# Side-chain replacements in a minibinder against a cytidylate kinase-like protein

The starting design was a 71-residue helical minibinder set against a cytidylate kinase-like family protein from Verrucomicrobiota.

Starting design: QPMSLSELKRLLKQAIRENAEVSTIFQLYSLLKRAAYRYLKANGAIGASDDDDDDFDDDFVDDFVMDLLDD

Target: MISLHADLTRCLSYIDCQLKASSSPGHSPKSRRPPSVTISRQTGVGARAVADLLAEHLQRCERSNGCPPWTVFDRNLVEKVLEDHHLPKRLAQFMPEDRRSTIQDIMEELLGLHPPAWTLFHQTTETILHLAEMGHVILIGRGANVITSRLDNVFHVRLVASLPQRIARVCAQQNLTPKAAQEFIQKEDEGRERYLRKNFGQSMDDNLLYHLVINTDRFSLSEVACLIGDAILRRFPECFPGHAAGGSG

Backbone model:
């Protein structure tokens, strides 16, 4: 599956769309900030599939024509944005002065004393803040929930499932034996936990980090996406003012 | 000619120390992650799947690389 290339193209298109809208001559007064979503997950719950379905769902719930597309950014996609010479600076230029000041205050709070890899942490964190502030993004991982916790337009979700369900999914996706899948899950989840503890002093199992925690064992991935979408519409009703219930029979 | 894990580590740490362009730093970081993936796979620390040393989403590899850079 060649999903990374297509995903990167969508992310670049989203960024271009947002930057063109902000540079229009005679731009009217600021509308409401659109929401963004963070997704924390255990390995093997199908978080990327849920995020893709959620993006589709939220797009259908919006009435405005030509809105920036709801776009998923995971760990690799954020880093690919940073490999581009110009994109980080263009994202920063999108921000109005009062929002840049807010993001700068958040960065100063998060920064503390950091080890020699400081540039990597600082740039990744700032890019996540800029994307979340722009809205219409679904951010998977990289501590995005902690990073964006002081932004009032971001909805925080965690997806969990039983170990047998997660093993079954990893076996199918990675073509692994159950033992190898379990080891993969353990290493991946440990890496995420260490990253969060080291950089933010937080645990991904702290329920108070999230608006919503969903056990996906007894839902289809489509049902999970709809539940999250409904919660977002209820949390940010002003951002969906013409919302019609999707799924008229 | 792929660079070794230790050479990429040295180059990335040098680029960070010298305050190189952000894009250069992240391009080196991407190469280092690829080299780390191959190293970990060759040493049995991660599963032997299809030979695929490009696009992957592997938090264990990221954690390993971040630990390398902290040393």
């Amino acid at each position: 599956m060649i999903s990374l290339h297509a995903d990167l193209t969508r992310c670049l298109s989203y960024i271009d769309c947002q930057l063109k809208a902000s540079s229009s001559p005679g731009h009217s007064p600021k509308s409401r900030r659109p929401p963004s979503v963070t997704i924390s997950r255990q390995t093997g719950v199908g978080a990327r599939a849920v995020a893709d379905l959620l993006a589709e769902h939220l797009q259908r719930c919006e009435r405005s024509n030509g809105c920036p597309p709801w776009t998923v950014f995971d760990r690799n996609l954020v880093e690919k944005v940073l490999e581009d010479h110009h994109l980080p600076k263009r994202l920063a230029q999108f921000m109005p002065e009062d929002r840049r000041s807010t993001i700068q205050d958040i960065m100063e709070e998060l920064l503390g004393l950091h080890p020699p890899a400081w540039t990597l942490f600082h740039q990744t964190t700032e890019t996540i803040l800029h994307l979340a502030e722009m809205g219409h993004v679904i951010l998977i991982g990289r501590g995005a929930n902690v990073i964006t916790s002081r932004l009032d337009n971001v909805f925080h979700v965690r997806l969990v499932a039983s170990l047998p369900q997660r093993i079954a999914r990893v076996c199918a996706q990675q073509n692994l034996t159950p033992k190898a899948a379990q080891e993969f899950i353990q290493k991946e989840d440990e890496g995420r936990e260490r990253y969060l503890r080291k950089n933010f002093g937080q645990s991904m199992d702290d329920n108070l980090l999230y608006h919503l925690v969903i056990n996906t064992d007894r839902f289809s991935l489509s049902e999970v996406a709809c539940l999250i979408g409904d919660a977002i519409l209820r949390r940010f009703p002003e951002c969906f003012p013409g919302h019609a219930a999707g799924g008229s029979g | 000619q792929p660079m070794s894990l230790s050479e990429l580590k040295r180059l990335l740490k040098q680029a960070i120390r010298e305050n190189a362009e952000v894009s250069t730093i992240f391009q080196l970081y991407s190469l280092l992650k690829r080299a780390a993936y191959r190293y970990l796979k060759a040493n049995g620390a991660i599963g032997a799947s299809d030979d695929d040393d490009d696009d992957f989403d592997d938090d264990f590899v990221d954690d390993f690389v971040m630990d390398l850079l902290d040393d």

Two binder regions made most of the contacts. On helix 2, Phe26 lay against target Glu79, Leu82, Glu83, Leu120 and Gln123, and Lys33 paired with target Glu79. On helix 4, Asp59, Asp62, Asp63 and Asp70 formed salt bridges with the target's arginines and Lys198. All structures were modelled, and binding effects were predicted from them rather than measured.

## Trial 1

Relative to the starting design, V22E with F56L probably bound far worse. Binder Val22 had rested against target Gln123, and the Phe56 backbone had hydrogen-bonded to target Asn76. No reliable pose emerged, so neither replacement could be singled out.

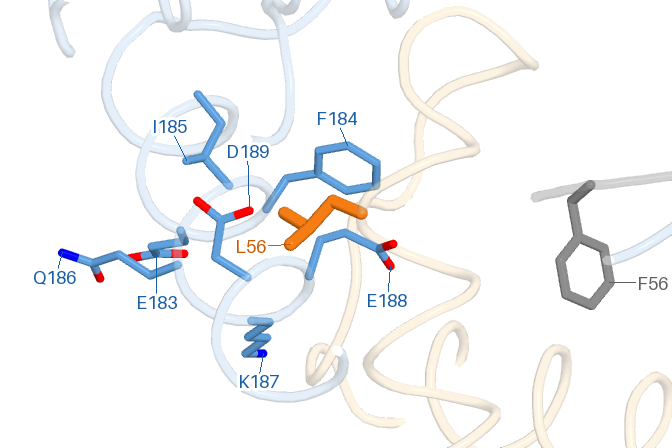
F56L overlaid on the earlier pose near target Phe184, Lys187 and Glu188, with the old side chain gray, the new one orange and target residues blue. These views use one predicted model apiece and draw its polar contacts as dashes; the text counts only contacts that most of the models share.

## Trial 2

The V22M, F26Y variant had much weaker predicted binding than the current lead and could not be placed reliably. Tyrosine's hydroxyl may have suited the site at target Leu82 and Leu120 poorly, or methionine may have crowded target Gln123.

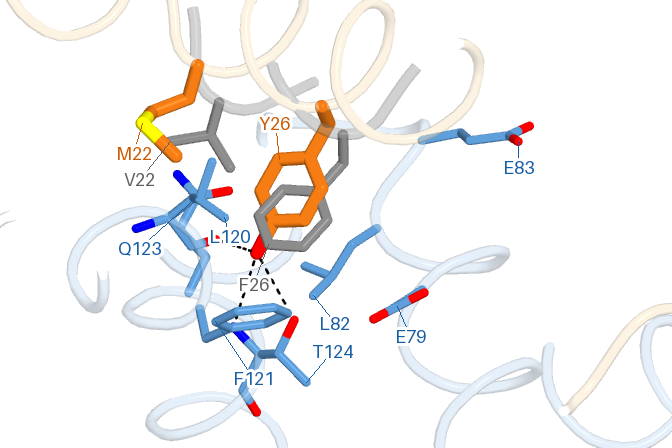
F26Y and V22M beside target Leu82, Leu120 and Gln123.

## Trial 3

Computed affinity after I25H, F26H, A45E and D57L stood far below that of the current lead. The pose was uncertain. Polar histidines replaced two hydrophobic side chains facing target Leu120, and leucine could not reproduce Asp57's salt bridge to target Arg75. Either change may have hurt.

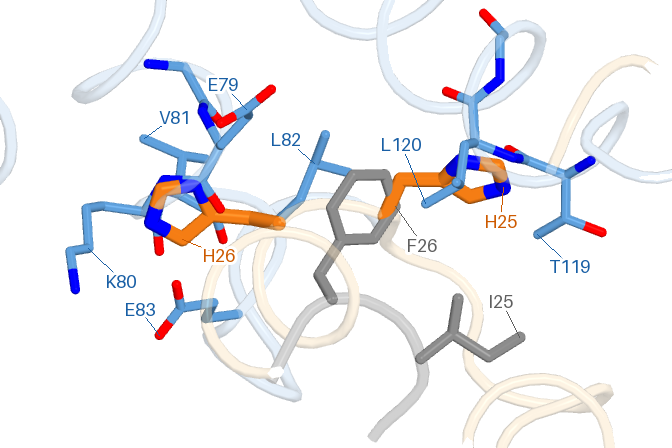
F26H and I25H overlaid on the earlier pose near target Leu82, Thr119 and Leu120.

## Trial 4

Relative to the current lead, S23M, D58K, D59E and D63E together probably bound far worse. Binder Asp59 had bridged to target Arg41, Arg75 and Arg192, and Asp63 to target Arg194. Glutamate kept the charge but added length, possibly misaligning these pairs, though there was no dependable pose to check.

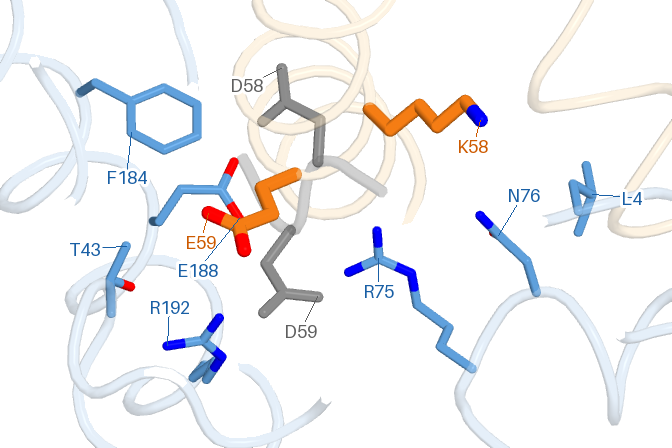
D59E and D58K overlaid on the earlier pose near target Arg75, Glu188 and Arg192.

## Trial 5

For the V22N, I46E variant, modelled binding was much weaker than the current lead's, and its placement was unresolved. Binder Ile46 had only grazed target Lys187, which cast some suspicion on the loss of valine's packing against target Gln123.

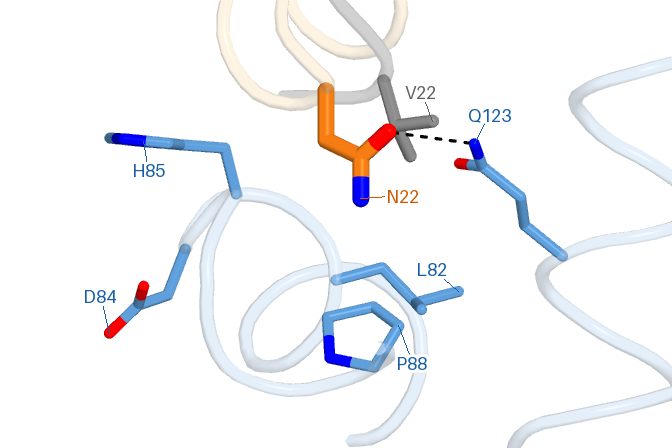
V22N near target His85 and Gln123.

## Trial 6

Predicted affinity after Q27R and D57N stood about level with that of the current lead, which was retained. The binder gave up a hydrogen bond to the target's Glu83 backbone and a salt bridge to its Arg75. New contacts may have compensated: Ile25 settled against target Thr119, and Asp67 paired with target Arg194.

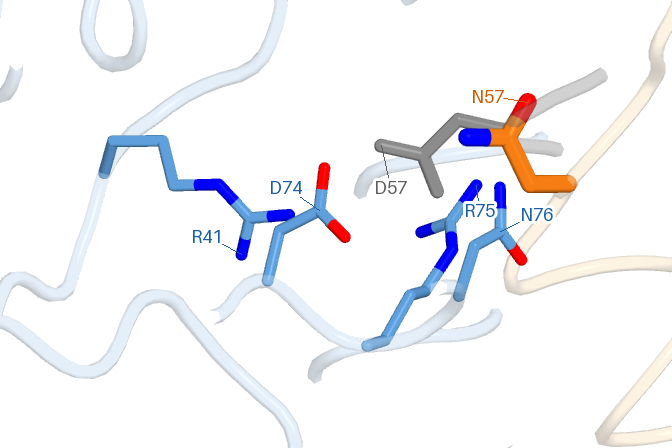
D57N near target Asp74, Arg75 and Asn76.

## Trial 7

Against the current lead, V22A, F26Y, F60E and D63E together probably bound far worse, with no trustworthy pose. Alanine offered less surface to target Gln123, and Glu60 put a negative charge where the binder had met target Glu188. F26Y and D63E recurred, still without being isolated.

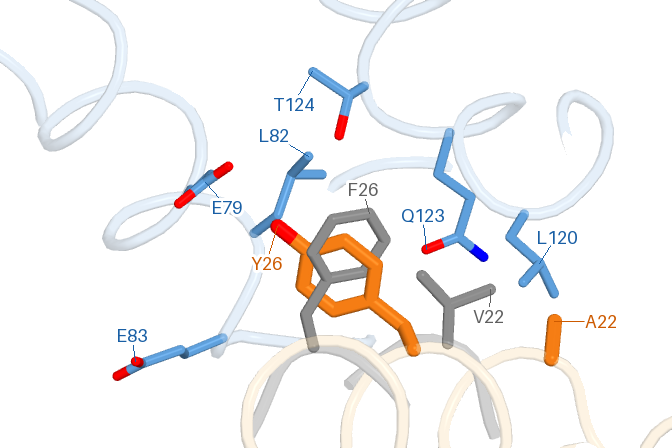
F26Y and V22A beside target Leu82, Leu120 and Gln123.

## Trial 8

The V22T, D58S variant had stronger predicted binding and became the current lead. Threonine, branched like valine, preserved the packing against target Gln123. Binder Asp58 had sat beside the like-charged target Glu188, whereas Ser58 hydrogen-bonded to it and, through its backbone, to target Arg75. Trading repulsion for hydrogen bonding was the likelier explanation, although the replacements were not tested separately. Both were carried forward.

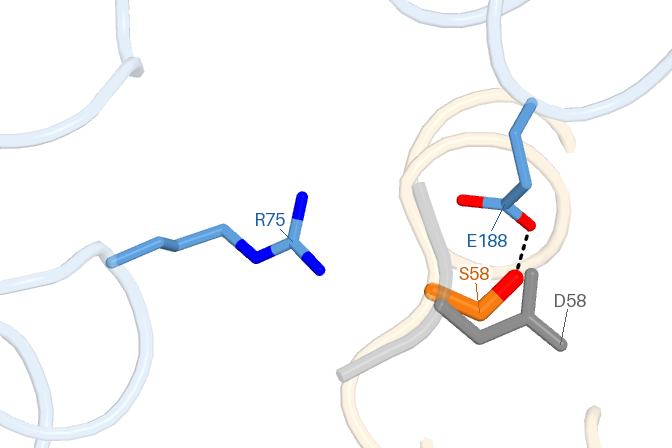
D58S with target Arg75 and Glu188.

## Trial 9

Expected affinity after E21D, T22S, S58D and M66D stood far below that of the new lead. No credible pose was found. Asp58 restored the charge that had faced target Glu188, while the shorter residues 21 and 22 may have lost their hold on target His85 and Gln123.

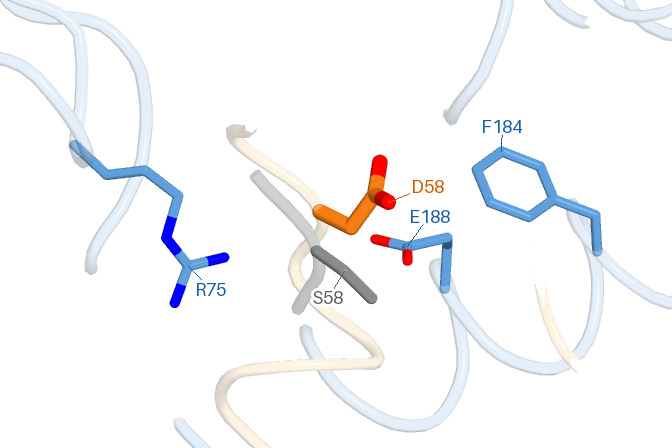
S58D near target Arg75, Phe184 and Glu188.

## Trial 10

Relative to the current lead, D59L, F60V, D67N and L69V together probably bound far worse. Leu59 lay against target Arg142, Gly191 and Arg192, but lacked aspartate's salt bridges to target Arg75 and Arg192. Asn67 exchanged a salt bridge to target Arg194 for a hydrogen bond to Lys198. Binder Asp57, Ser58 and Asp62 also lost contacts with target Arg75, suggesting that packing could not substitute for charge pairing here.

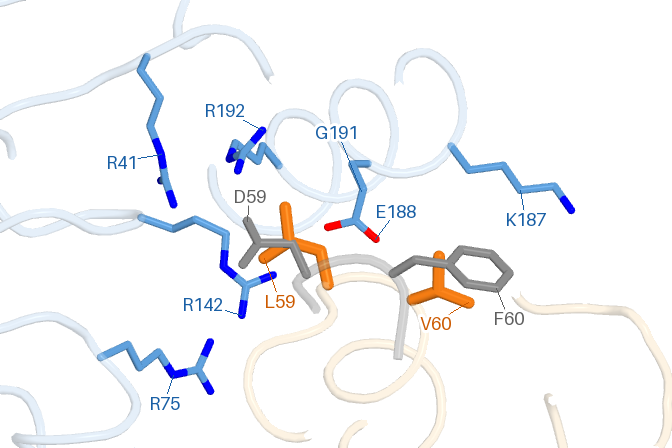
D59L and F60V among target Arg75, Arg142, Lys187 and Arg192.

## Trial 11

With I16Q, S30V, D59T and F60L, computed binding was much weaker than the current lead's, and the pose was unsettled. Binder Ile16 and Ser30 had scarcely reached the target, so losing Asp59's charge or Phe60's ring seemed the more plausible cause.

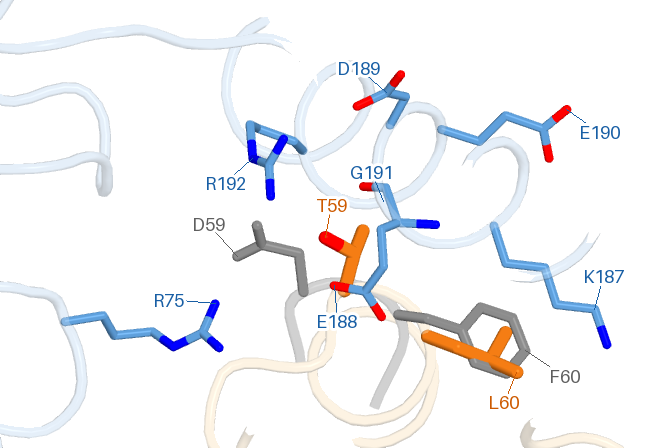
D59T and F60L overlaid on the earlier pose near target Arg75, Lys187 and Arg192.

## Trial 12

Modelled affinity after F56M and M66D stood roughly level with the current lead's, and neither was kept. Binder residue 56 lost a faint contact with target Asn76, while residue 66 still only brushed target Lys198. Both appeared peripheral. The Ser58 backbone bond to target Arg75 also disappeared without evident cost.

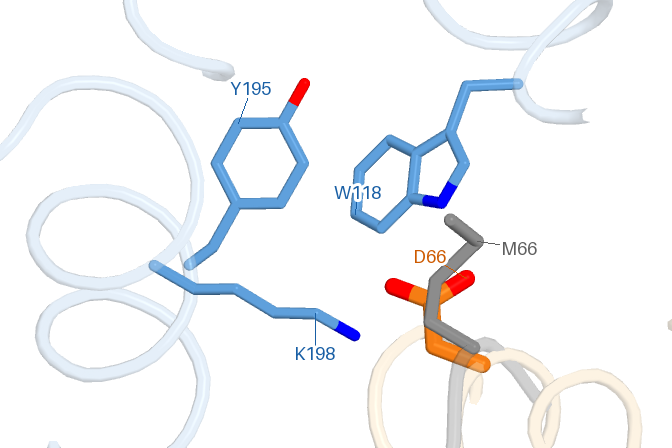
M66D near target Trp118, Tyr195 and Lys198.

## Trial 13

Compared with the current lead, Y29F, D55L, S58R and D59N together probably bound far worse. The pose shifted, though Phe29 kept tyrosine's contacts. Leu55 left target Leu4, and Arg58 leaned on target Phe184 in place of serine's hydrogen bonds. Asn59 hydrogen-bonded to target Arg142 and Glu188 but formed no salt bridges, again suggesting that this position needed its charge.

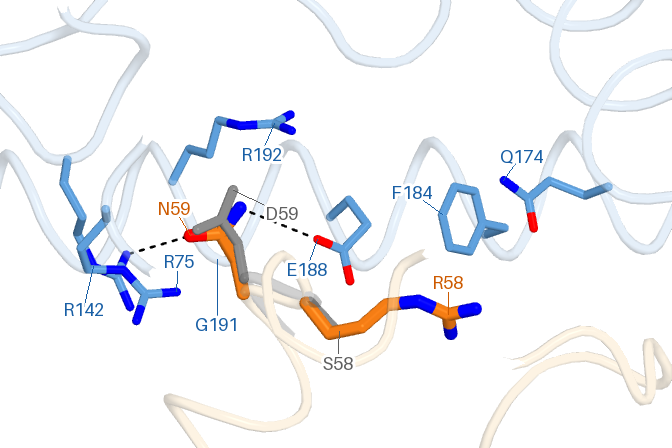
D59N and S58R among target Arg142, Phe184, Glu188 and Arg192.

## Trial 14

The I16L, S58Q, F60Y, D70Y variant had much weaker predicted binding than the current lead. Gln58 lay against target Phe184 and Glu188 without serine's hydrogen bond to the latter. Tyr70 met target Trp118 but forfeited the salt bridge to Lys198. Those polar losses may have mattered, while residues 16 and 60 kept their contacts.

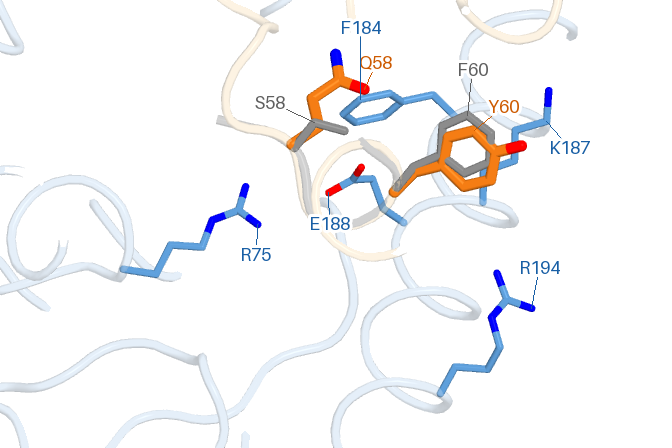
S58Q and F60Y beside target Phe184, Lys187 and Glu188.

## Trial 15

Computed affinity after I25F and F60Y stood far below the current lead's. Residue 25 still touched target Thr119 and Leu120, and residue 60 still engaged target Lys187 and Glu188. Binder Gln27 lost its hydrogen bond to the target's Glu83 backbone, but the contacts did not explain so large a drop.

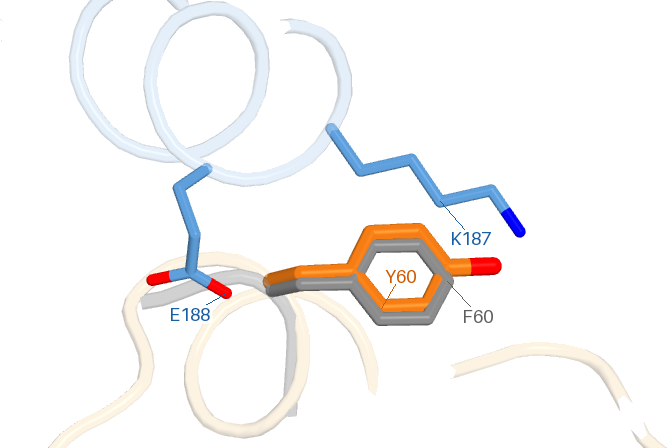
F60Y with target Lys187 and Glu188.

## Trial 16

Relative to the current lead, S30R, D55I, D57N and F60R together probably bound far better, and all were kept. Where Ser30 had hardly reached the target, Arg30 formed salt bridges with target Glu79 and Glu83 and a hydrogen bond to Asn76. Asn57 gave up the salt bridge to target Arg75 but replaced repulsion from target Asp74 with a hydrogen bond, also bonding to the Arg75 and Asn76 backbone. It had not made those bonds in trial 6, so its role apparently depended on context.

Arg60 retained the contacts with target Lys187 and Glu188 despite the lysine's like charge, while Ile55 made no steady contact. Elsewhere, binder Asp53 and Phe56 engaged target Asn76, and binder Gln27, Tyr29 and Ala45 lost interactions. Better charge matching at positions 30 and 57 plausibly contributed, but no replacement was isolated.

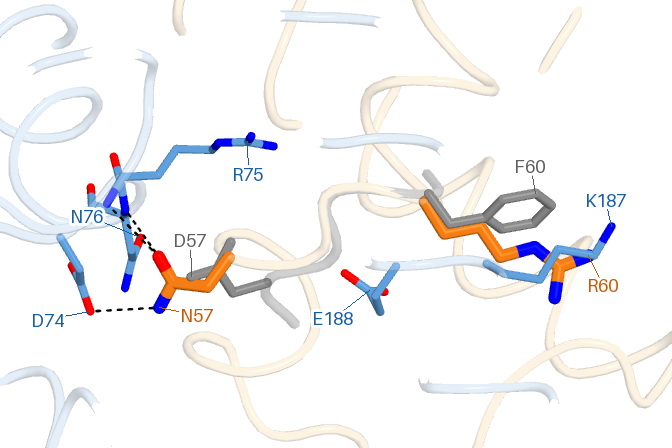
D57N and F60R with target Asp74, Arg75, Asn76, Lys187 and Glu188.

## The final design

The best design carried V22T, S30R, D55I, D57N, D58S and F60R. It was predicted to bind far better than the start, with a confidently modelled interface.

Final sequence: QPMSLSELKRLLKQAIRENAETSTIFQLYRLLKRAAYRYLKANGAIGASDDDDDIFNSDRVDDFVMDLLDD

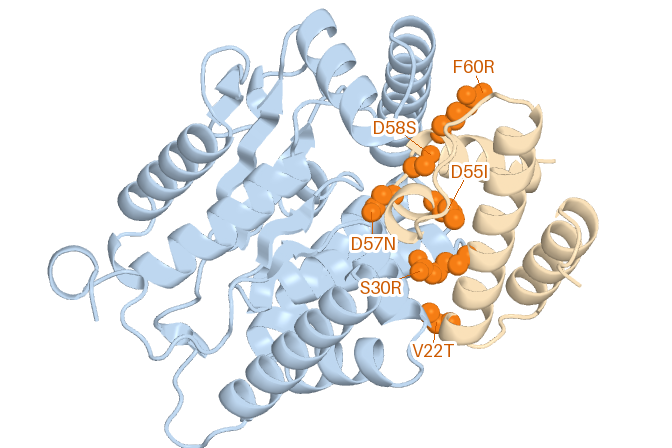
The final complex, with the target pale blue, the binder pale orange and side chains that differ from the start as orange spheres.

## What this target wants from a binder

On binder helix 2, the predictions favored phenylalanine at 26 against target Leu82 and Leu120, a small branched residue at 22 against target Gln123, and positive side chains at 30 and 33 facing the target's Glu79 and Glu83 patch.

On helix 4, they favored aspartates at 59, 63 and 70, alongside the unvaried Asp62, facing the target's arginines and Lys198. Just before that helix, they favored small, neutral hydrogen-bonding residues: Asn57 beside target Asp74 and Ser58 beside target Glu188.

The predictions argued against replacing binder Phe26 or Asp59, lengthening Asp63, or placing a long side chain at 58 or tyrosine at 60. Each of these cautions came from combined replacements, so each remains an inference.